The target is the penicillinase repressor of Bombilactobacillus, possibly a single domain of it: MKRLTRRETDIMHVLWNATEALSARDIAQANPEISQNTIQSLIKKLLDENFIKVDGFKSTGTIYTRKFVPNISEQEYFFTTVSKKSFQKYLTAFITDNNNARELQDLKTKVNKRLKELQ

We start from this antibody Fv: VH: DVQLVESGGGLVQPGGSRKLSCAASGFTFSKFVMHWVRQAPEMGLEWVAYIFPAGGLAYYGDTVKGRFTISRDNPKNTLFLQMTSLRSEDTAMYYCARNHPVFLFSVRAMAYWGQGTSVTVSS VL: NIMLTQSPSSLAVSAGERVTMSCKSTQSLFRELSNINYLAWYQQKPGQSPKLLIYWADIRDSGVPDRFTGSGSGTDFTLTINSVQPEDLAVYYCHQSYRGHTFGGGTKLEIK

Computed backbone of the complex, before any changes:
């Protein structure tokens, strides 16, 4: 998965924080240090790379504008920025040092469920 | 320590205006979504508005849309609520609230609250 | 608009008892993209500001005692207090942030 630039990440954080689908104008208002031309360009790039998608339209009188939502979760993107090796080390340490048998059993149940899905 | 302190409440006549302030400290104010939430006497919580970190985009509850304006002054670490066309049903304790810290993820819940400032709309 | 209905409106129990309260939404609060239910629970003790207890339906906020348990998904959610303490006297609110922001009407918990 492609790593986002700082400005692309700023747009994605606005979309992940929003409880509504946002128009290009909404995204620009949430990022006032970025010019409107740059916002339009970044939205096009995010659409082309499937980080966002169109989800509805905003009416302003007789004109309809597209609204956007994330097409990747914040959690999913985070895991693309953390190396698999680093994450596996943290996971191993969490399991090895965990003295809570109930937590460990809950994790085992989730792993077994996922393994069954892959069969 | 995160601290949110509301001010600017008091008695106001119907149809009047009032601007509330919330002074923030103990965190990087400009990185957080901020909310106003109100509570009428002996009633439940009502969400009023939220504003994005940079301050240009905001959303409002249906009961206040068109009459209230949320804003922020990031250099001064201050959140505002400009209220106009006030009605008796706007009488409430008004709380300033911050979104949950986004260490990894957007939680969309309000983890820190001020103590509130009281607004009474009465003749 | 998404509406939240809490029940019961009030209840009274003895210390040490288990308490369950309900929050029902008119629409699903589950977002498939993130695998998250956008429902939170708040506690408001007399004369105090609300305090976040639970977010994402079942995650306890930092410092919240483990006697508080959130559960449920979609439209039906539950807050459980496994062994009520005297300091748990409060009104409990659910809150959705799936689309916009809405609070439930609250459940008042009293200790006999």
């Amino acid at each position: 998965m492609k790593r986002l630039t700082r400005r692309e990440t700023d747009i994605m954080h606005v979309l992940w924080n929003a409880t509504e689908a946002l128009s290009a104008r909404d995204i620009a208002q949430a990022n006032p240090e970025i010019s409107q031309n740059t916002i339009q360009s970044l939205i096009k790039k995010l659409l082309d790379e499937n980080f966002i998608k169109v989800d509805g339209f905003k009416s302003t009188g007789t004109i309809y504008t597209r609204k956007f939502v994330p097409n990747i979760s914040e959690q999913e993107y985070f895991f693309t920025t953390v190396s698999k090796k680093s994450f596996q080390k943290y996971l191993t340490a969490f399991i090895t040092d965990n003295n809570n048998a109930r937590e460990l059993q809950d994790l085992k149940t989730k792993v077994n469920k996922r393994l069954k899905e892959l069969q | 320590d995160v601290q949110l302190v509301e001010s600017g409440g008091g008695l106001v006549q119907p149809g009047g205006s009032r601007k509330l302030s919330c002074a923030a400290s103990g965190f990087t104010f400009s990185k957080f979504v901020m909310h106003w939430v109100r509570q009428a006497p002996e009633m439940g919580l009502e969400w009023v508005a939220y504003i994005f970190p940079a301050g240009g985009l905001a959303y409002y509850g249906d009961t206040v849309k068109g009459r209230f304006t949320i804003s922020r002054d990031n250099p001064k670490n201050t959140l505002f609520l400009q209220m106009t066309s006030l009605r008796s049903e706007d009488t409430a304790m008004y709380y300033c609230a911050r979104n949950h810290p986004v260490f990894l993820f957007s939680v969309r819940a309000m983890a820190y609250w001020g103590q509130g400032t009281s607004v009474t709309v009465s003749s | 608009n998404i509406m939240l209905t809490q029940s019961p409106s009030s209840l009274a129990v003895s210390a040490g008892e288990r308490v369950t309260m309900s929050c029902k939404s008119t629409q699903s609060l589950f977002r498939e993209l993130s695998n998250i239910n956008y429902l939170a629970w708040y506690q408001q003790k007399p004369g105090q500001s609300p305090k976040l207890l639970i977010y994402w339906a079942d995650i306890r906020d930092s410092g919240v005692p483990d006697r508080f348990t959130g559960s449920g998904s979609g439209t039906d959610f539950t807050l459980t207090i496994n062994s009520v303490q005297p300091e748990d006297l409060a009104v409990y609110y659910c809150h959705q942030s799936y689309r916009g922001h809405t609070f439930g009407g609250g459940t008042k918990l009293e200790i006999k």

Numbering runs sequentially along each chain. Binder residues carry the label VH or VL, and unlabelled residues belong to the target. Every structure and outcome here is a model's prediction, and nothing has been measured.

The site centers on two stretches of the target. The first, V14 to P32, includes a loop between helices and faces CDR-H2, while CDR-H3 and CDR-L3 also reach T19 in that loop. The second, P70 to F78, meets CDR-L1 and CDR-H3. Each candidate is built on the best design so far, which we call the baseline, and compared with it.

We begin with VH Y50W + VH Y59N. VH Y50 hydrogen-bonds to target T19 and E20, and VH Y59 rests against E20 and L22. Predicted affinity falls. The asparagine hydrogen-bonds to E20, but the tryptophan only grazes T19. The lost tyrosine hydrogen bonds, the lost cover over L22, or both may be responsible.

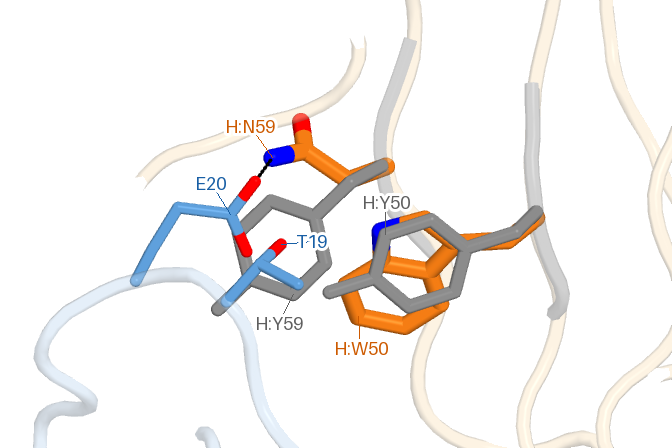
VH Y50W + VH Y59N are shown with the old binder laid onto the new pose, old side chains gray, new ones orange, and target T19 and E20 blue. These views use one predicted model apiece and draw its polar contacts as dashes; a bond that most other predictions lack is treated as absent in the text.

Next comes VH L57N + VL L33Q. The VH leucine lies against target L22, D26, Q29 and A30, and the VL leucine against P70 through S73. This candidate scores far below the baseline. The model cannot place the binder reliably, so we have no new contacts to read. Polar amides may be poor substitutes where leucines supply nonpolar packing.

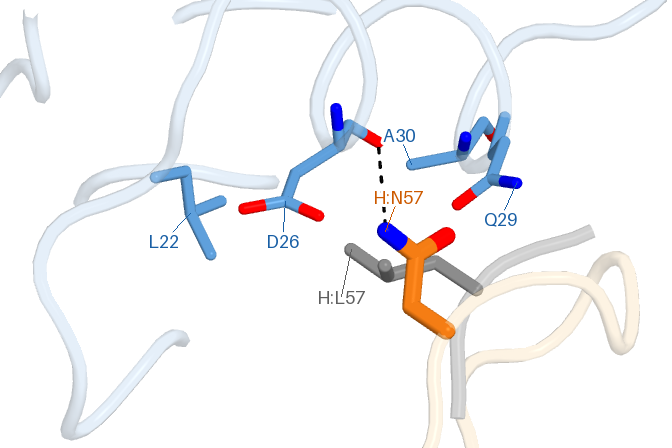
VH L57N is shown with target L22, D26, Q29 and A30.

Now take VH F52T + VL G100N. The phenylalanine contacts target V14, N17 and A18, and the glycine backbone hydrogen-bonds to T19. Predicted affinity drops. The backbone bond survives, but the threonine touches A30 instead of the ring's partners, and VH Y50 loses a hydrogen bond to T19. A small side chain probably leaves the ring's space underfilled.

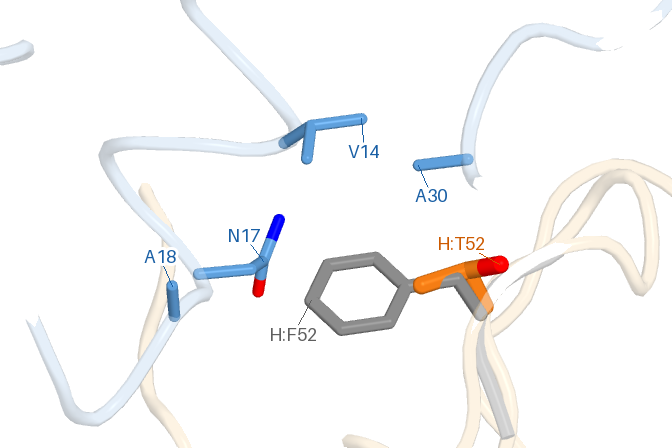
VH F52T appears beside target V14, N17, A18 and A30.

VH L57V + VH S106T + VL L33A revisits both leucines, along with a serine that hydrogen-bonds to target N17 and, through its backbone, to E74. Predicted affinity falls sharply, and no dependable pose emerges. Valine and alanine may be too short to reach the leucines' partners, though the three effects cannot be separated.

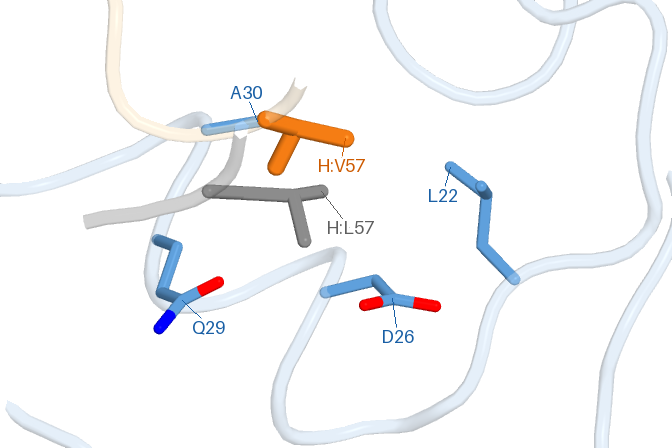
VH L57V is drawn with target L22, D26, Q29 and A30.

With VH F52V + VH F105D we replace two rings, the first lying on target V14, N17 and A18, the second on E74, Q75 and F78. The candidate scores below the baseline, and the pose shifts. The valine touches A30, as threonine did. The aspartate hydrogen-bonds to H13 and, by its backbone, to E74, while VH S106 gains a bond to Q75 and VH L57 leaves Q29. The new polar contacts apparently do not repay the lost aromatic packing.

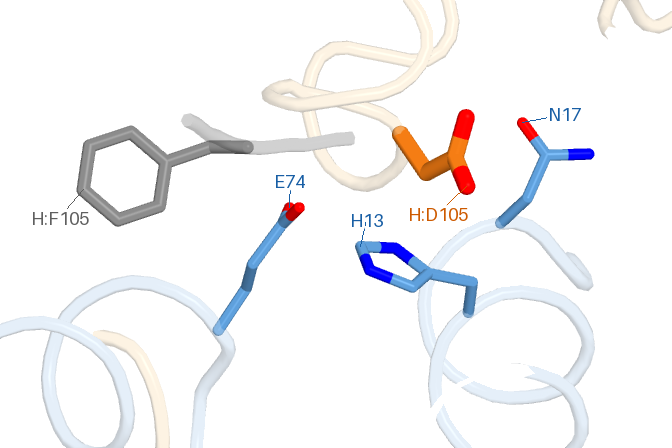
VH F105D is shown with target H13, N17 and E74, the old binder laid onto the new pose.

In VH F52W + VH L57G + VL L33D, the ring beside target V14 grows, and the leucines beside L22 and I72 are replaced. The result scores far below the baseline, again without a trustworthy pose. Every candidate so far that replaces both leucines has ended this way, suggesting that at least one of them anchors the complex.

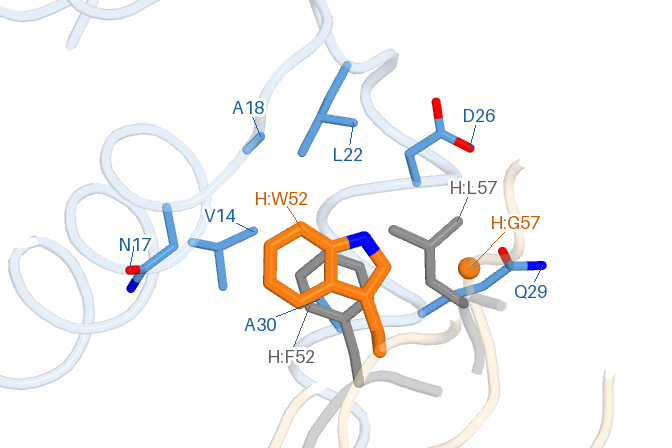
VH F52W + VH L57G appear with target V14, N17, A18, L22, D26, Q29 and A30.

Consider VH L57F + VH L104F + VL H101F. VH L57 sits on its patch from target L22 to A30, VH L104 only brushes E74 and F78, and the histidine rests on T19. Predicted affinity falls. VH F104 now reaches F78 and VL F101 keeps T19, but VH F57 gives up Q29. VH Y59 also loses L22, and VH Y50 a hydrogen bond to T19. The added bulk may displace these neighboring tyrosines.

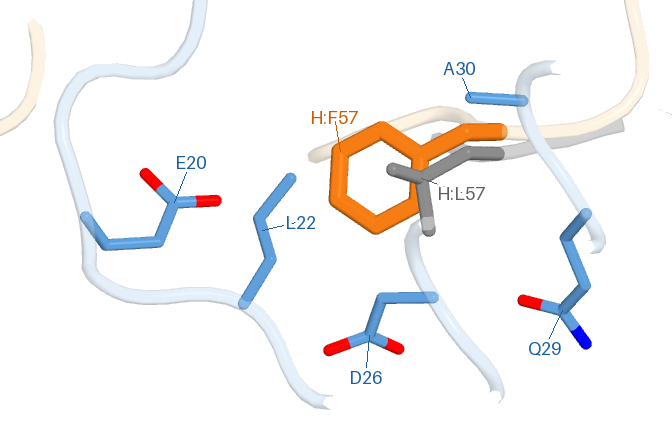
VH L57F is drawn among target E20, L22, D26, Q29 and A30.

We turn to VH F52G + VH Y59R + VH S106Y. The phenylalanine covers target V14, N17 and A18, the tyrosine covers E20 and L22, and the serine bonds to N17 and E74. This one scores below the baseline. The arginine forms salt bridges with E20 and D26, but the glycine makes no lasting contact, and VH Y106 leans on N17 without the serine's bonds. VH Y50 and VH L57 lose contacts too. Matching the acidic surface seems insufficient to offset so many losses.

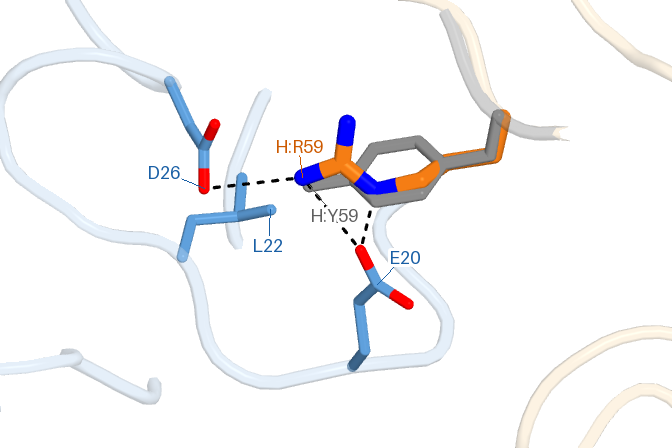
VH Y59R is shown with target E20, L22 and D26.

Next is VH F105L + VL I36T. The ring lies along target E74, Q75 and F78, while the isoleucine just skims Q75. Predicted affinity is essentially unchanged, and we keep the baseline. The leucine holds E74 and Q75 but not F78, and the threonine remains marginal. A smaller nonpolar side chain can apparently do much of this ring's work.

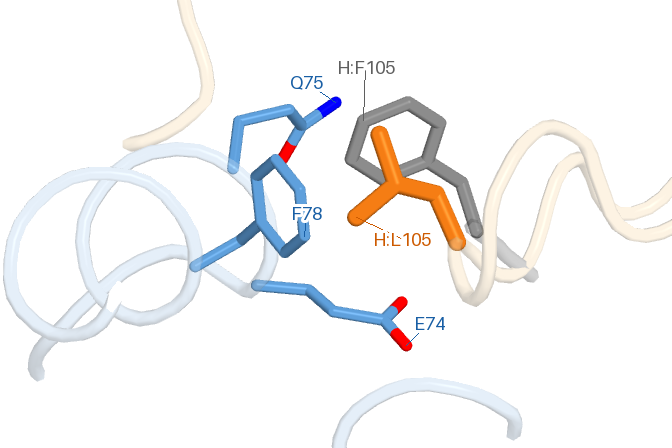
VH F105L appears with target E74, Q75 and F78.

In VH G56P + VH Y59W + VH R108T, the glycine scarcely meets target Q29, the tyrosine lies over E20 and L22, and the arginine rests on T19 while hydrogen-bonding to the backbone of W16 and A18. Predicted affinity falls steeply. The proline now presses on Q29, the tryptophan keeps the tyrosine's partners, and VL G100 gains backbone bonds to T19 and E20. The threonine, however, retains only the T19 contact. Losing the arginine's bonds is a plausible cause, as is strain from proline in CDR-H2.

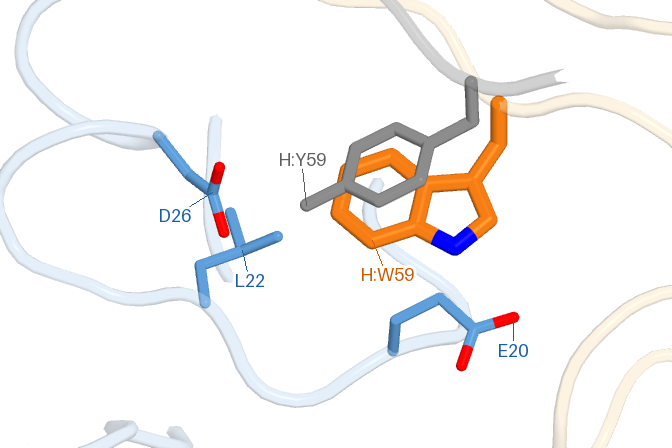
VH Y59W is drawn beside target E20, L22 and D26.

VH L57F + VL I36T pairs two replacements we have seen, at the leucine on target L22, D26, Q29 and A30 and the isoleucine near Q75. It scores below the baseline. The ring keeps the leucine's partners and VL L33 gains a backbone bond to S73, but VH Y59 again loses L22. Since VL I36T was part of a neutral candidate, suspicion falls on the ring crowding that tyrosine.

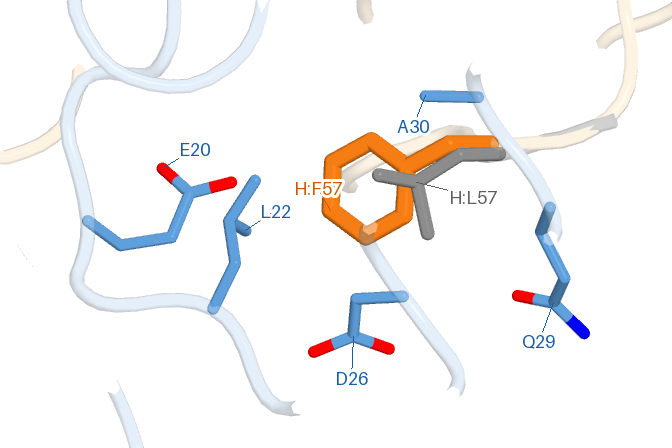
VH L57F is shown with target E20, L22, D26, Q29 and A30.

Now comes VH N99Q + VL R31N, in CDR-H3 and CDR-L1. Neither old residue touches the target consistently. Predicted affinity rises, and this becomes the baseline. The glutamine hydrogen-bonds to target N17, probably because its extra methylene brings the amide within reach. VH F105 also gains F79, and VL D66 meets R102. VL N31 makes no stable contact, though it could contribute indirectly.

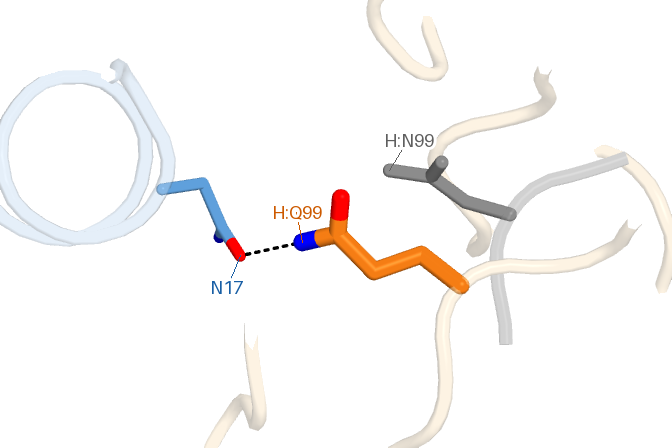
VH N99Q appears with target N17.

On that design we try VH P101K + VH L104F + VL S34D. The proline has no regular target partner, the leucine now lies against F78, and the serine grazes S73 and Q75. The candidate scores above the baseline and takes its place. The phenylalanine spans F78 and Y90, while the lysine and aspartate add no contacts. Elsewhere VH F52 gains A30 and VH R108 gains N17. Aromatic packing is the likeliest explanation, but VH L104F also appeared in a losing candidate, so its companions probably matter.

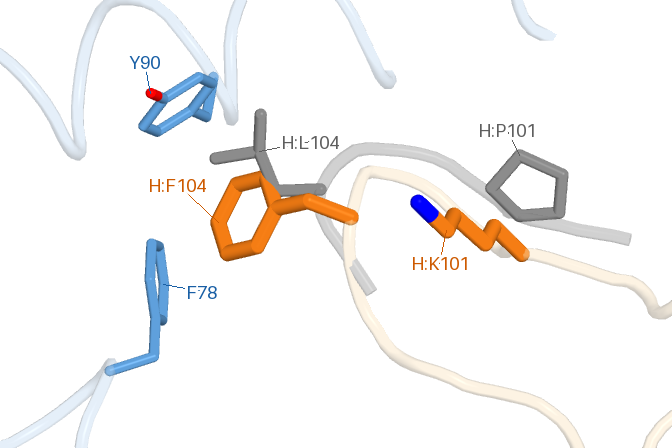
VH L104F + VH P101K are drawn with target F78 and Y90.

Then we have VH S106T + VL D58S. The serine bonds to target N17 and, through its backbone, to E74, and the CDR-L2 aspartate has no consistent contact. Predicted affinity rises, and both replacements are kept. The threonine preserves the backbone bond, adds another hydrogen bond to E74, and rests against N17 instead of bonding to it. Its hydroxyl and methyl may serve both neighbors, although VL D58S could share the credit. The earlier steep fall involving VH S106T now looks more attributable to the leucine replacements.

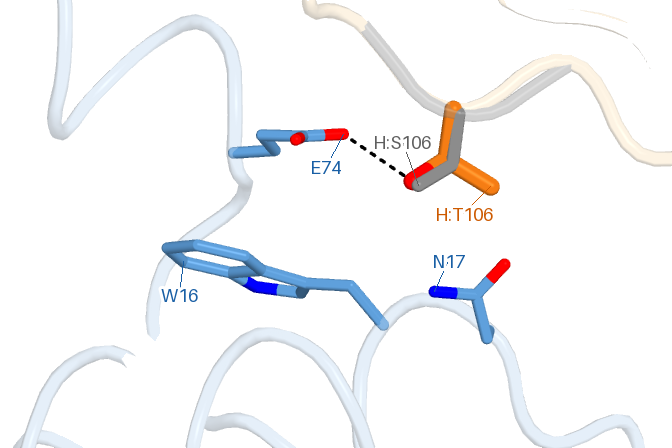
VH S106T is shown with target W16, N17 and E74, the old binder laid onto the new pose.

That candidate is the best overall, with predicted affinity far above the start. It carries VH N99Q + VH P101K + VH L104F + VH S106T + VL R31N + VL S34D + VL D58S, and its sequence is: VH: DVQLVESGGGLVQPGGSRKLSCAASGFTFSKFVMHWVRQAPEMGLEWVAYIFPAGGLAYYGDTVKGRFTISRDNPKNTLFLQMTSLRSEDTAMYYCARQHKVFFFTVRAMAYWGQGTSVTVSS VL: NIMLTQSPSSLAVSAGERVTMSCKSTQSLFNELDNINYLAWYQQKPGQSPKLLIYWASIRDSGVPDRFTGSGSGTDFTLTINSVQPEDLAVYYCHQSYRGHTFGGGTKLEIK

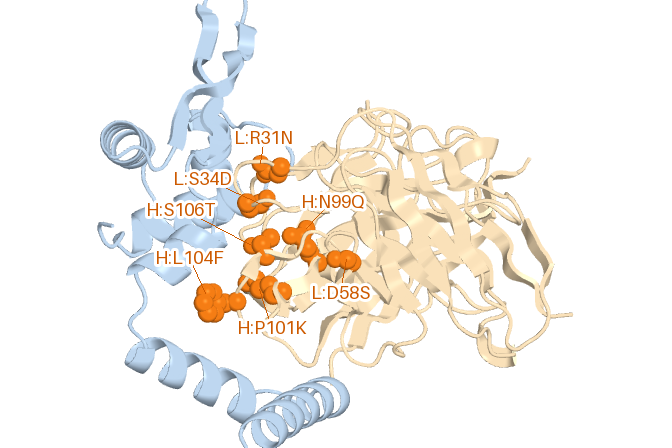
The whole final complex is shown with the target pale blue, the binder pale orange, and side chains that differ from the start as orange spheres.

The model is confident in this interface. VH F103 lies against target L91 and F94, while VH F104 is no longer among the main contacts, another reason for caution about its role. VL S62 and VL G63 hydrogen-bond to D106, and VL K51 sits near the like charge of R102.

So what does this target want? The predictions favor keeping VH L57 on the patch from L22 to A30, VL L33 on P70 through S73, and the ring of VH F52 beside V14 and A18. Around T19 and E20 they favor the tyrosines VH Y50 and VH Y59, with VH R108 reaching the target backbone. In CDR-H3 they favor a glutamine at VH 99 to reach N17, a small hydroxyl-bearing side chain at VH 106 beside E74, and nonpolar side chains at VH 103 to 105 facing F78, F79, L91 and F94. They disfavor making both leucines shorter or polar, putting phenylalanine at VH 57, shrinking VH F52, and trading established packing for new charges. Because replacements always came in groups, each of these preferences remains an inference.